Q: One glutamate on a helix of the target, the molybdopterin synthase sulfur carrier subunit from Coprothermobacter, sits at the centre of this site. How does the nanobody meet it?

Target: MLVNVLYFGHLREATSKEKETLEVSSEATLGTLIELLEQKYGPEYRRAMDAIRGLRILIDGRDSSILGGTDASLKEGCTVVFLPPIAGG

Starting nanobody: QVQLVESGGGLVQAGGSLRLSCAASGRTSSLLRMGWFRQAPGKEREFVAAIGKFVGIPYYADSVKGRFTISRDNAKNTVYLQMNSLKPEDTAVYYCAAKEFFFSGGFDEEGFPYWGQGTQVTVSS

A: Its CDR2 backbone cradles that residue, Glu35, in hydrogen bonds, while binder Arg33 and Lys53 form salt bridges with target Glu38 and Asp71. All structures and binding effects here are computed rather than measured. Numbering runs sequentially along each chain, without an antibody scheme.

Q: What does mutating the binder's phenylalanine 54 to histidine do in CDR2?

A: It is predicted to weaken binding. Phe54 lies against target Gly31, Thr32, Glu35 and Thr70. The mutant has no reliable pose, so its contacts are unknown.

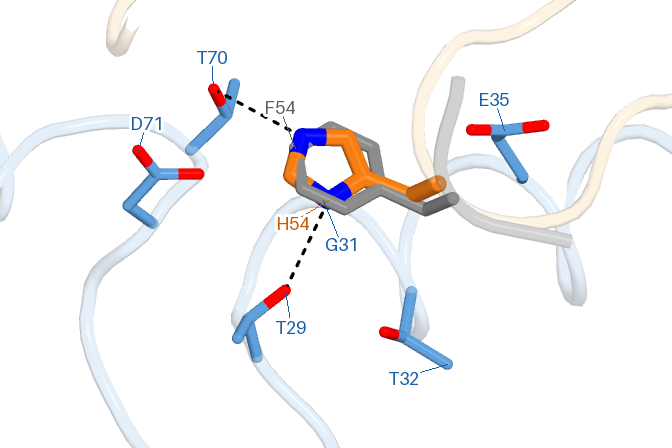
Phenylalanine 54 to histidine near target Thr32, Glu35 and Thr70, with the old side chain gray, the new orange and the target blue. Here and below, any dashes link polar atoms that lie close in one sampled model; the text goes by what most predictions agree on, which may be fewer bonds.

Q: And phenylalanine 54 to asparagine, with phenylalanine 103 to arginine in CDR3?

A: The modelled interaction gets much weaker, with no settled pose. Phe103 only grazes target Asp50, so losing the well-packed ring at 54 may matter more, though neither mutation is isolated.

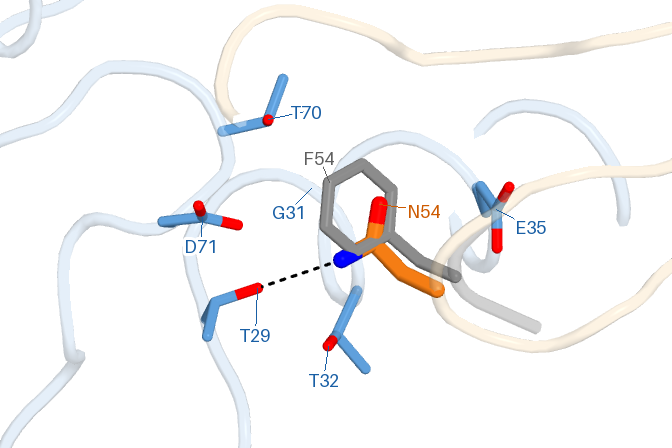
Phenylalanine 54 to asparagine near target Gly31, Thr32 and Thr70.

Q: What about lysine 53 to leucine, phenylalanine 54 to histidine and phenylalanine 107 to leucine?

A: This mutant is predicted to bind more weakly and cannot be placed confidently. It removes the charge paired with target Asp71, alters the ring at 54 and loses the CDR3 ring against target Arg46. Any could contribute.

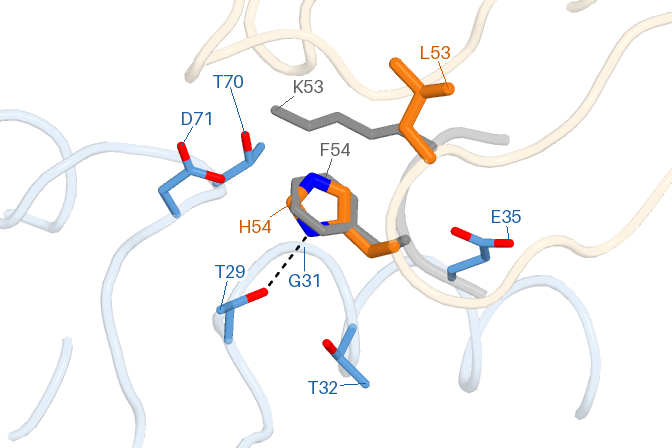
Phenylalanine 54 to histidine and lysine 53 to leucine near target Glu35 and Asp71.

Q: Arginine 33 to phenylalanine in CDR1, with glycine 106 to threonine in CDR3?

A: Predicted binding falls sharply, and the pose is uncertain. Phenylalanine cannot replace the salt bridge to target Glu38, a plausible cause, although Gly106, which brushes target Asp50, changes too.

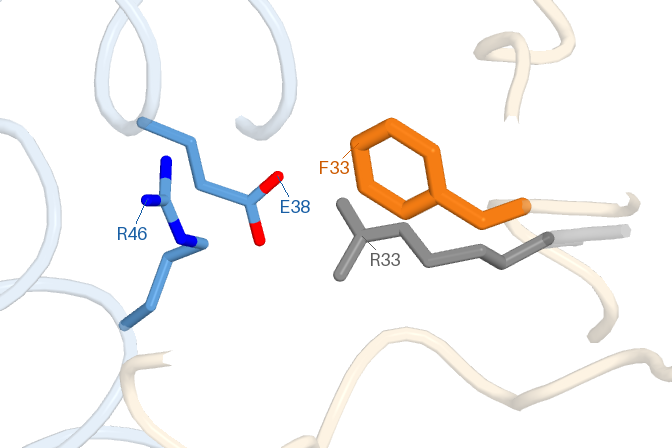
Arginine 33 to phenylalanine near target Glu38 and Arg46.

Q: How do glycine 52 to alanine, tyrosine 59 to phenylalanine and phenylalanine 102 to leucine fare?

A: Together they are predicted to weaken binding greatly. The original residues respectively skim target Glu35, rest on Glu38 and cover Ile34. Without a dependable pose, the cause could lie in CDR2 or CDR3.

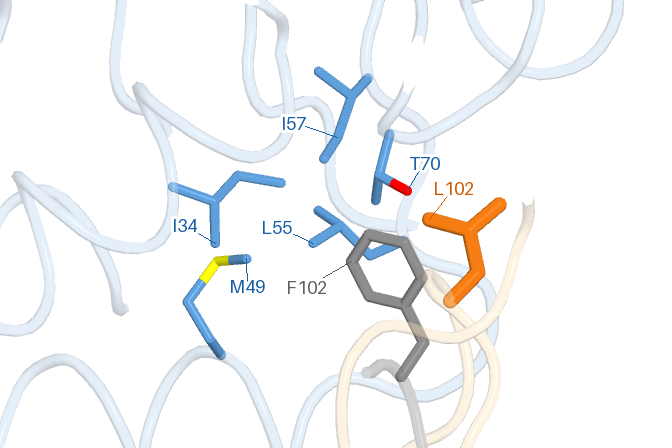
Phenylalanine 102 to leucine near target Ile34 and Met49.

Q: Glycine 106 to leucine alone?

A: The modelled interaction gets weaker. Glycine hardly contacts target Asp50, and no clear pose emerges for leucine. A bulky nonpolar group may suit this loop position poorly.

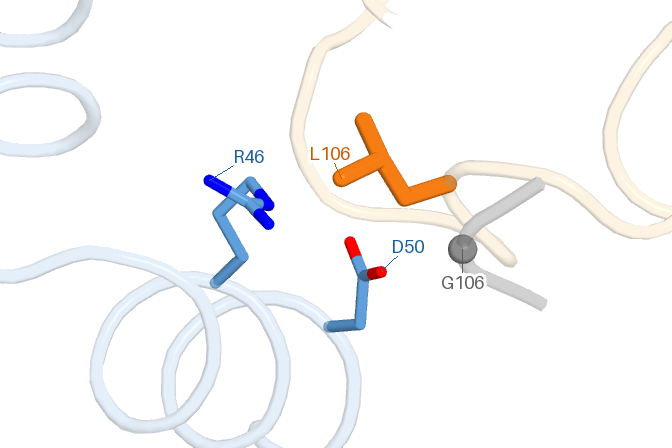
Glycine 106 to leucine near target Arg46 and Asp50.

Q: Valine 55 to alanine in CDR2?

A: This mutant is predicted to bind more tightly and becomes the parent sequence, on which further mutations build. Valine touches target Thr32, Glu35 and Leu36; alanine keeps only Glu35, including the backbone hydrogen bond. Binder Ile57 now reaches target Leu36, suggesting that a smaller residue lets the loop settle better.

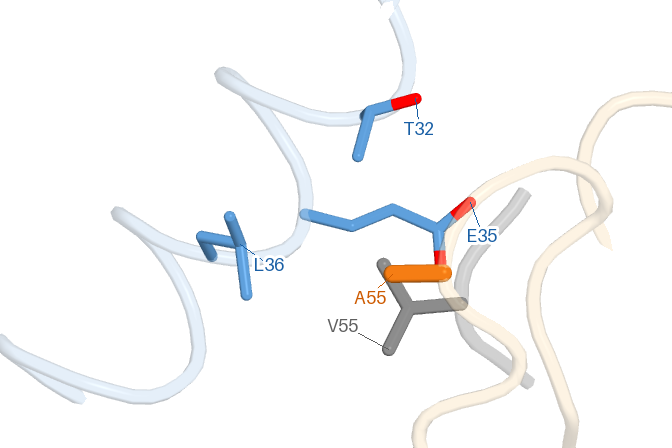
Valine 55 to alanine near target Thr32, Glu35 and Leu36.

Q: What about the binder's isoleucine 57 to methionine?

A: It is predicted to weaken binding severely, leaving no trustworthy pose. Isoleucine fits against target Glu35, Leu36 and Gln39, a fit that a longer, more flexible chain may not reproduce.

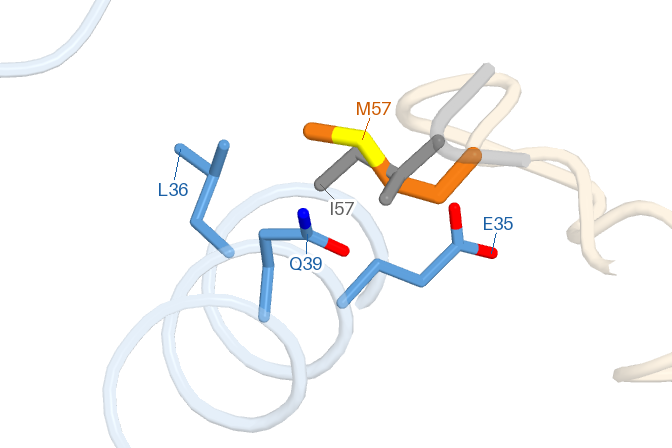
Isoleucine 57 to methionine near target Glu35, Leu36 and Gln39.

Q: Phenylalanine 103 to methionine?

A: The modelled interaction gets far weaker. In this parent sequence, Phe103 nestles among target Ile34, Glu38, Tyr45, Arg46, Met49 and Asp50. Methionine may fill that space poorly, though its placement is unresolved.

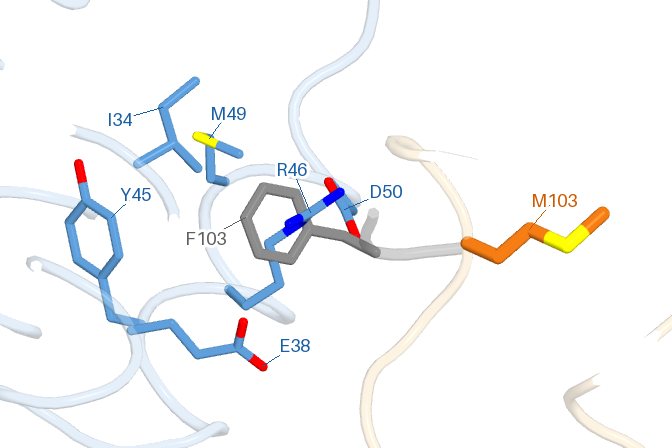
Phenylalanine 103 to methionine near target Ile34, Tyr45 and Met49.

Q: Phenylalanine 54 to isoleucine?

A: Much weaker binding is predicted, without a reliable pose. Phe54 here covers target Gly31, Thr32, Thr70 and Asp71. Isoleucine is also hydrophobic, so the ring's flat shape probably matters.

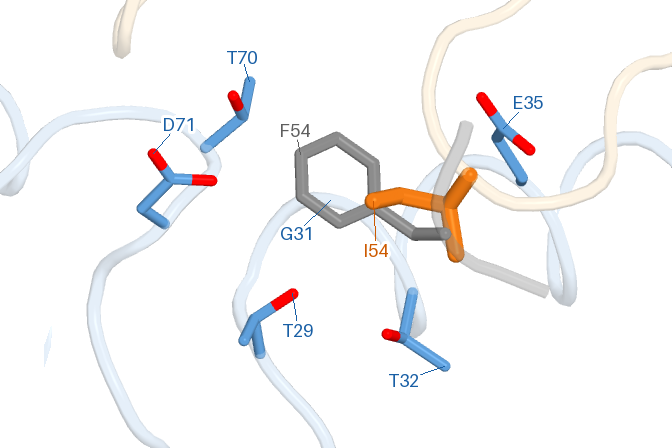
Phenylalanine 54 to isoleucine near target Gly31, Thr70 and Asp71.

Q: Phenylalanine 102 to leucine by itself?

A: Predicted binding is essentially unchanged, and the parent sequence stays. Both side chains touch target Ile34 and Glu35, so a ring seems dispensable here.

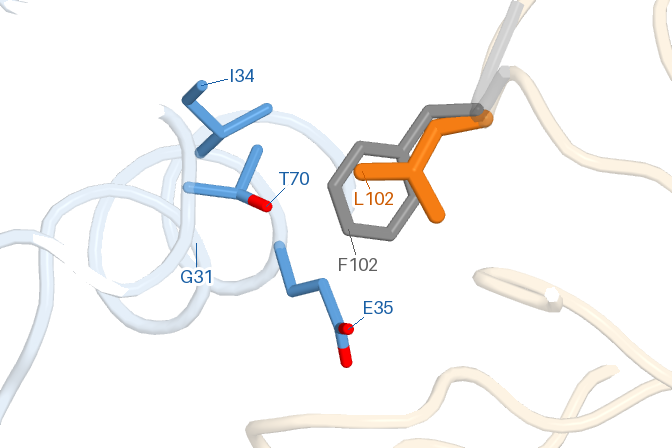
Phenylalanine 102 to leucine near target Ile34 and Glu35.

Q: Leucine 32 to tyrosine in CDR1, with phenylalanine 54 to histidine?

A: The modelled interaction gets stronger, and both mutations join the parent sequence. Leu32 rests on target Thr70, whereas Tyr32 lies against Glu35 and Glu38, hydrogen bonding to Glu38 and the Glu35 backbone. His54 keeps the ring's packing and adds hydrogen bonds to target Thr29 and Thr70. Since histidine alone fares worse in the starting nanobody, any benefit may depend on binder Tyr32 or Ala55.

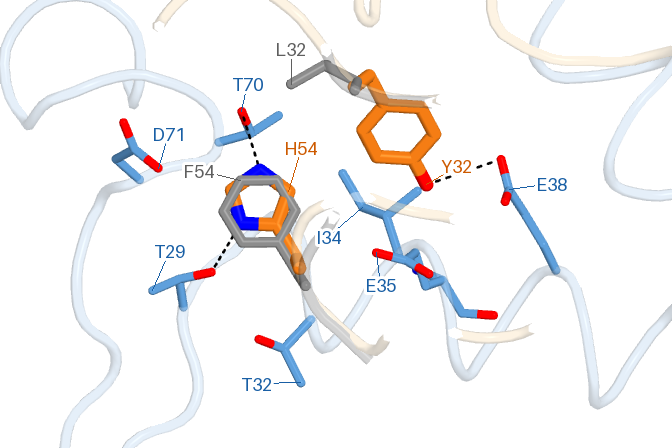
Leucine 32 to tyrosine and phenylalanine 54 to histidine near target Thr29, Glu38 and Thr70.

Q: In CDR3, phenylalanine 102 to proline, serine 104 to glycine and glycine 106 to aspartate?

A: The combination is predicted to strengthen binding and becomes the parent sequence. Position 102 touches the target only lightly before and after. Gly104 turns a glancing contact with target Asp50 into a backbone hydrogen bond, and Asp106 forms a salt bridge with target Arg46 where glycine has no steady partner. Both plausibly help, but no mutation earns separate credit.

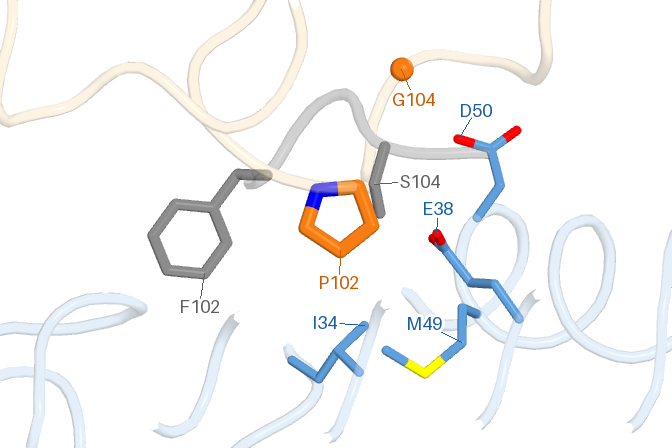
Phenylalanine 102 to proline and serine 104 to glycine near target Met49 and Asp50, with the old binder laid onto the new pose.

Q: The binder's isoleucine 57 to valine, with proline 113 to aspartate in CDR3?

A: This mutant is predicted to bind far more weakly. Valine keeps target Gln39 but loses Glu35 and Leu36, and binder Tyr32 loses its bond to the Glu35 backbone. Neither residue at 113 makes steady contact, which points toward the shorter side chain at 57, although replacing proline could reshape CDR3.

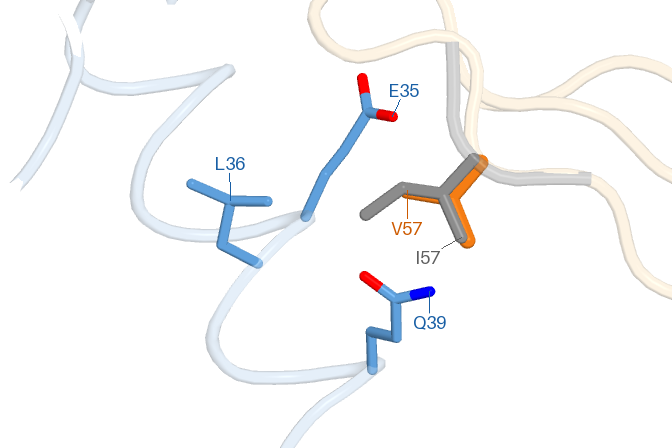
Isoleucine 57 to valine near target Glu35, Leu36 and Gln39.

Q: Glycine 52 to proline, with phenylalanine 101 to leucine?

A: A large loss of binding is predicted, with no convincing pose. Phe101 in CDR3 covers the target's Ile34, Ile57 and Thr70, while Gly52 skims target Glu35. Leucine may underfill that patch, or proline may distort CDR2.

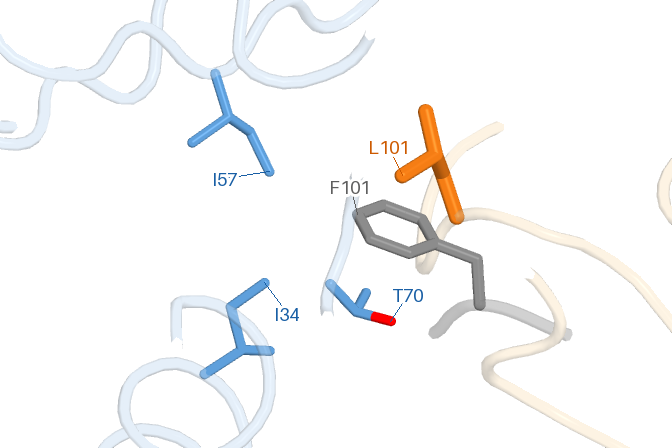
Phenylalanine 101 to leucine near target Ile34, Ile57 and Thr70.

Q: Phenylalanine 103 to glycine?

A: The modelled interaction gets weaker. Glycine gains a backbone hydrogen bond to target Glu38, apparently too little to replace the ring's hydrophobic contact with target Met49 and Leu55.

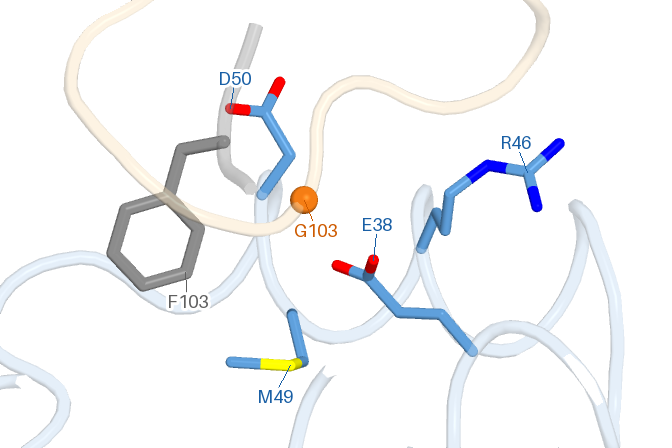
Phenylalanine 103 to glycine near target Glu38 and Met49, with the old binder laid onto the new pose.

Q: Glycine 104 to arginine, with aspartate 106 to tyrosine?

A: The pair is predicted to weaken binding. Arg104 loses the backbone bond to target Asp50, and Tyr106 trades the salt bridge with target Arg46 for faint contact with Asp50 and Arg53. Binder Phe107 also leaves Arg46. Either mutation could be responsible.

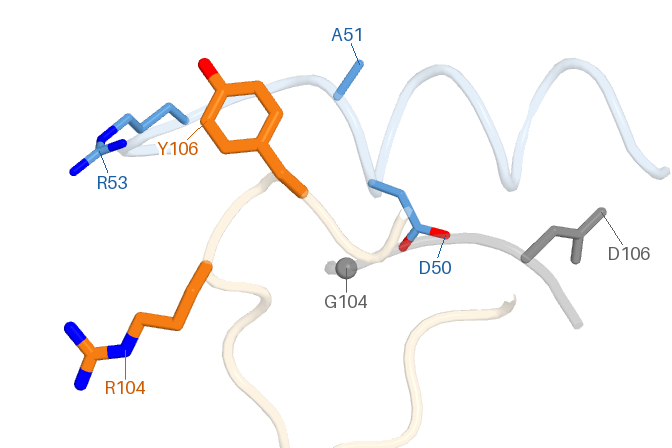
Glycine 104 to arginine and aspartate 106 to tyrosine near target Asp50 and Arg53, with the old binder laid onto the new pose.

Q: Alanine 55 to threonine?

A: The modelled interaction gets much weaker. Threonine adds contact with target Leu36 and a hydrogen bond to Glu35, but binder Tyr32, Gly56 and Ile57 lose their bonds to that glutamate. Like valine, it branches near the backbone and may crowd the loop.

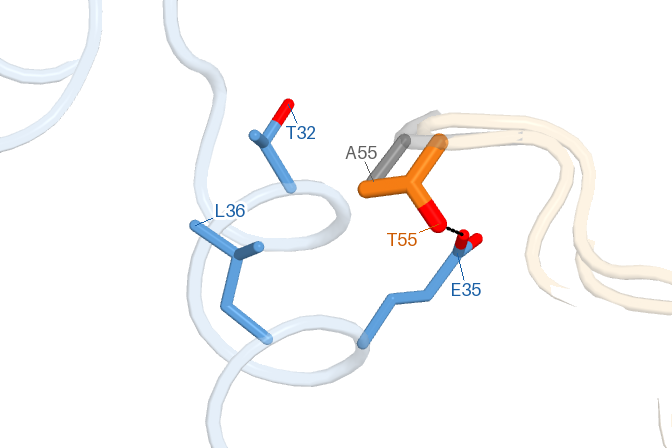
Alanine 55 to threonine near target Thr32, Glu35 and Leu36.

Q: Which design comes out best overall?

A: The one carrying Tyr32, His54, Ala55, Pro102, Gly104 and Asp106. It has a confidently modelled interface and is predicted to bind far more tightly than the starting nanobody.

Its sequence: QVQLVESGGGLVQAGGSLRLSCAASGRTSSLYRMGWFRQAPGKEREFVAAIGKHAGIPYYADSVKGRFTISRDNAKNTVYLQMNSLKPEDTAVYYCAAKEFPFGGDFDEEGFPYWGQGTQVTVSS

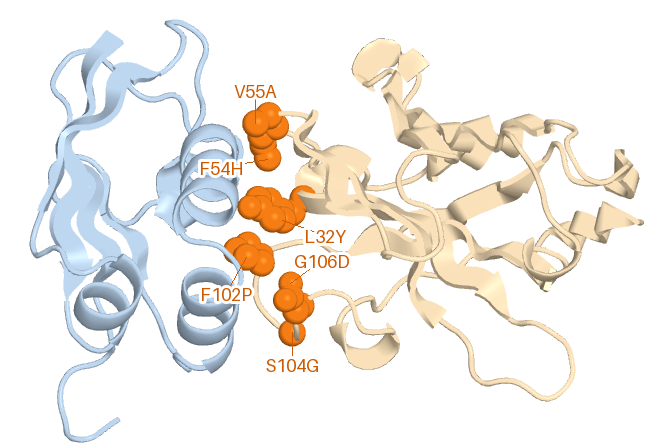
The final complex, with the target pale blue, the binder pale orange and side chains differing from the start as orange spheres.

Q: What does this target want from a binder?

A: The predictions favor a CDR2 backbone wrapped around target Glu35, with small Ala55 and branched, hydrophobic Ile57. They favor a flat ring at 54, with His54 and Tyr32 together supplying both packing and hydrogen bonds. Binder Arg33, Lys53 and Asp106 complement the charges of target Glu38, Asp71 and Arg46. In CDR3, aromatic Phe101 and Phe103 cover hydrophobic target residues, Phe107 rests on Arg46, and the Gly104 and Gly105 backbones meet target Asp50, while position 102 is more tolerant.

They disfavor branching at 55, nonaromatic residues at 54 or 103, reshaping the side chain at 57, bulky uncharged groups at 106, and any new contact made at the expense of the hydrogen bonds around target Glu35.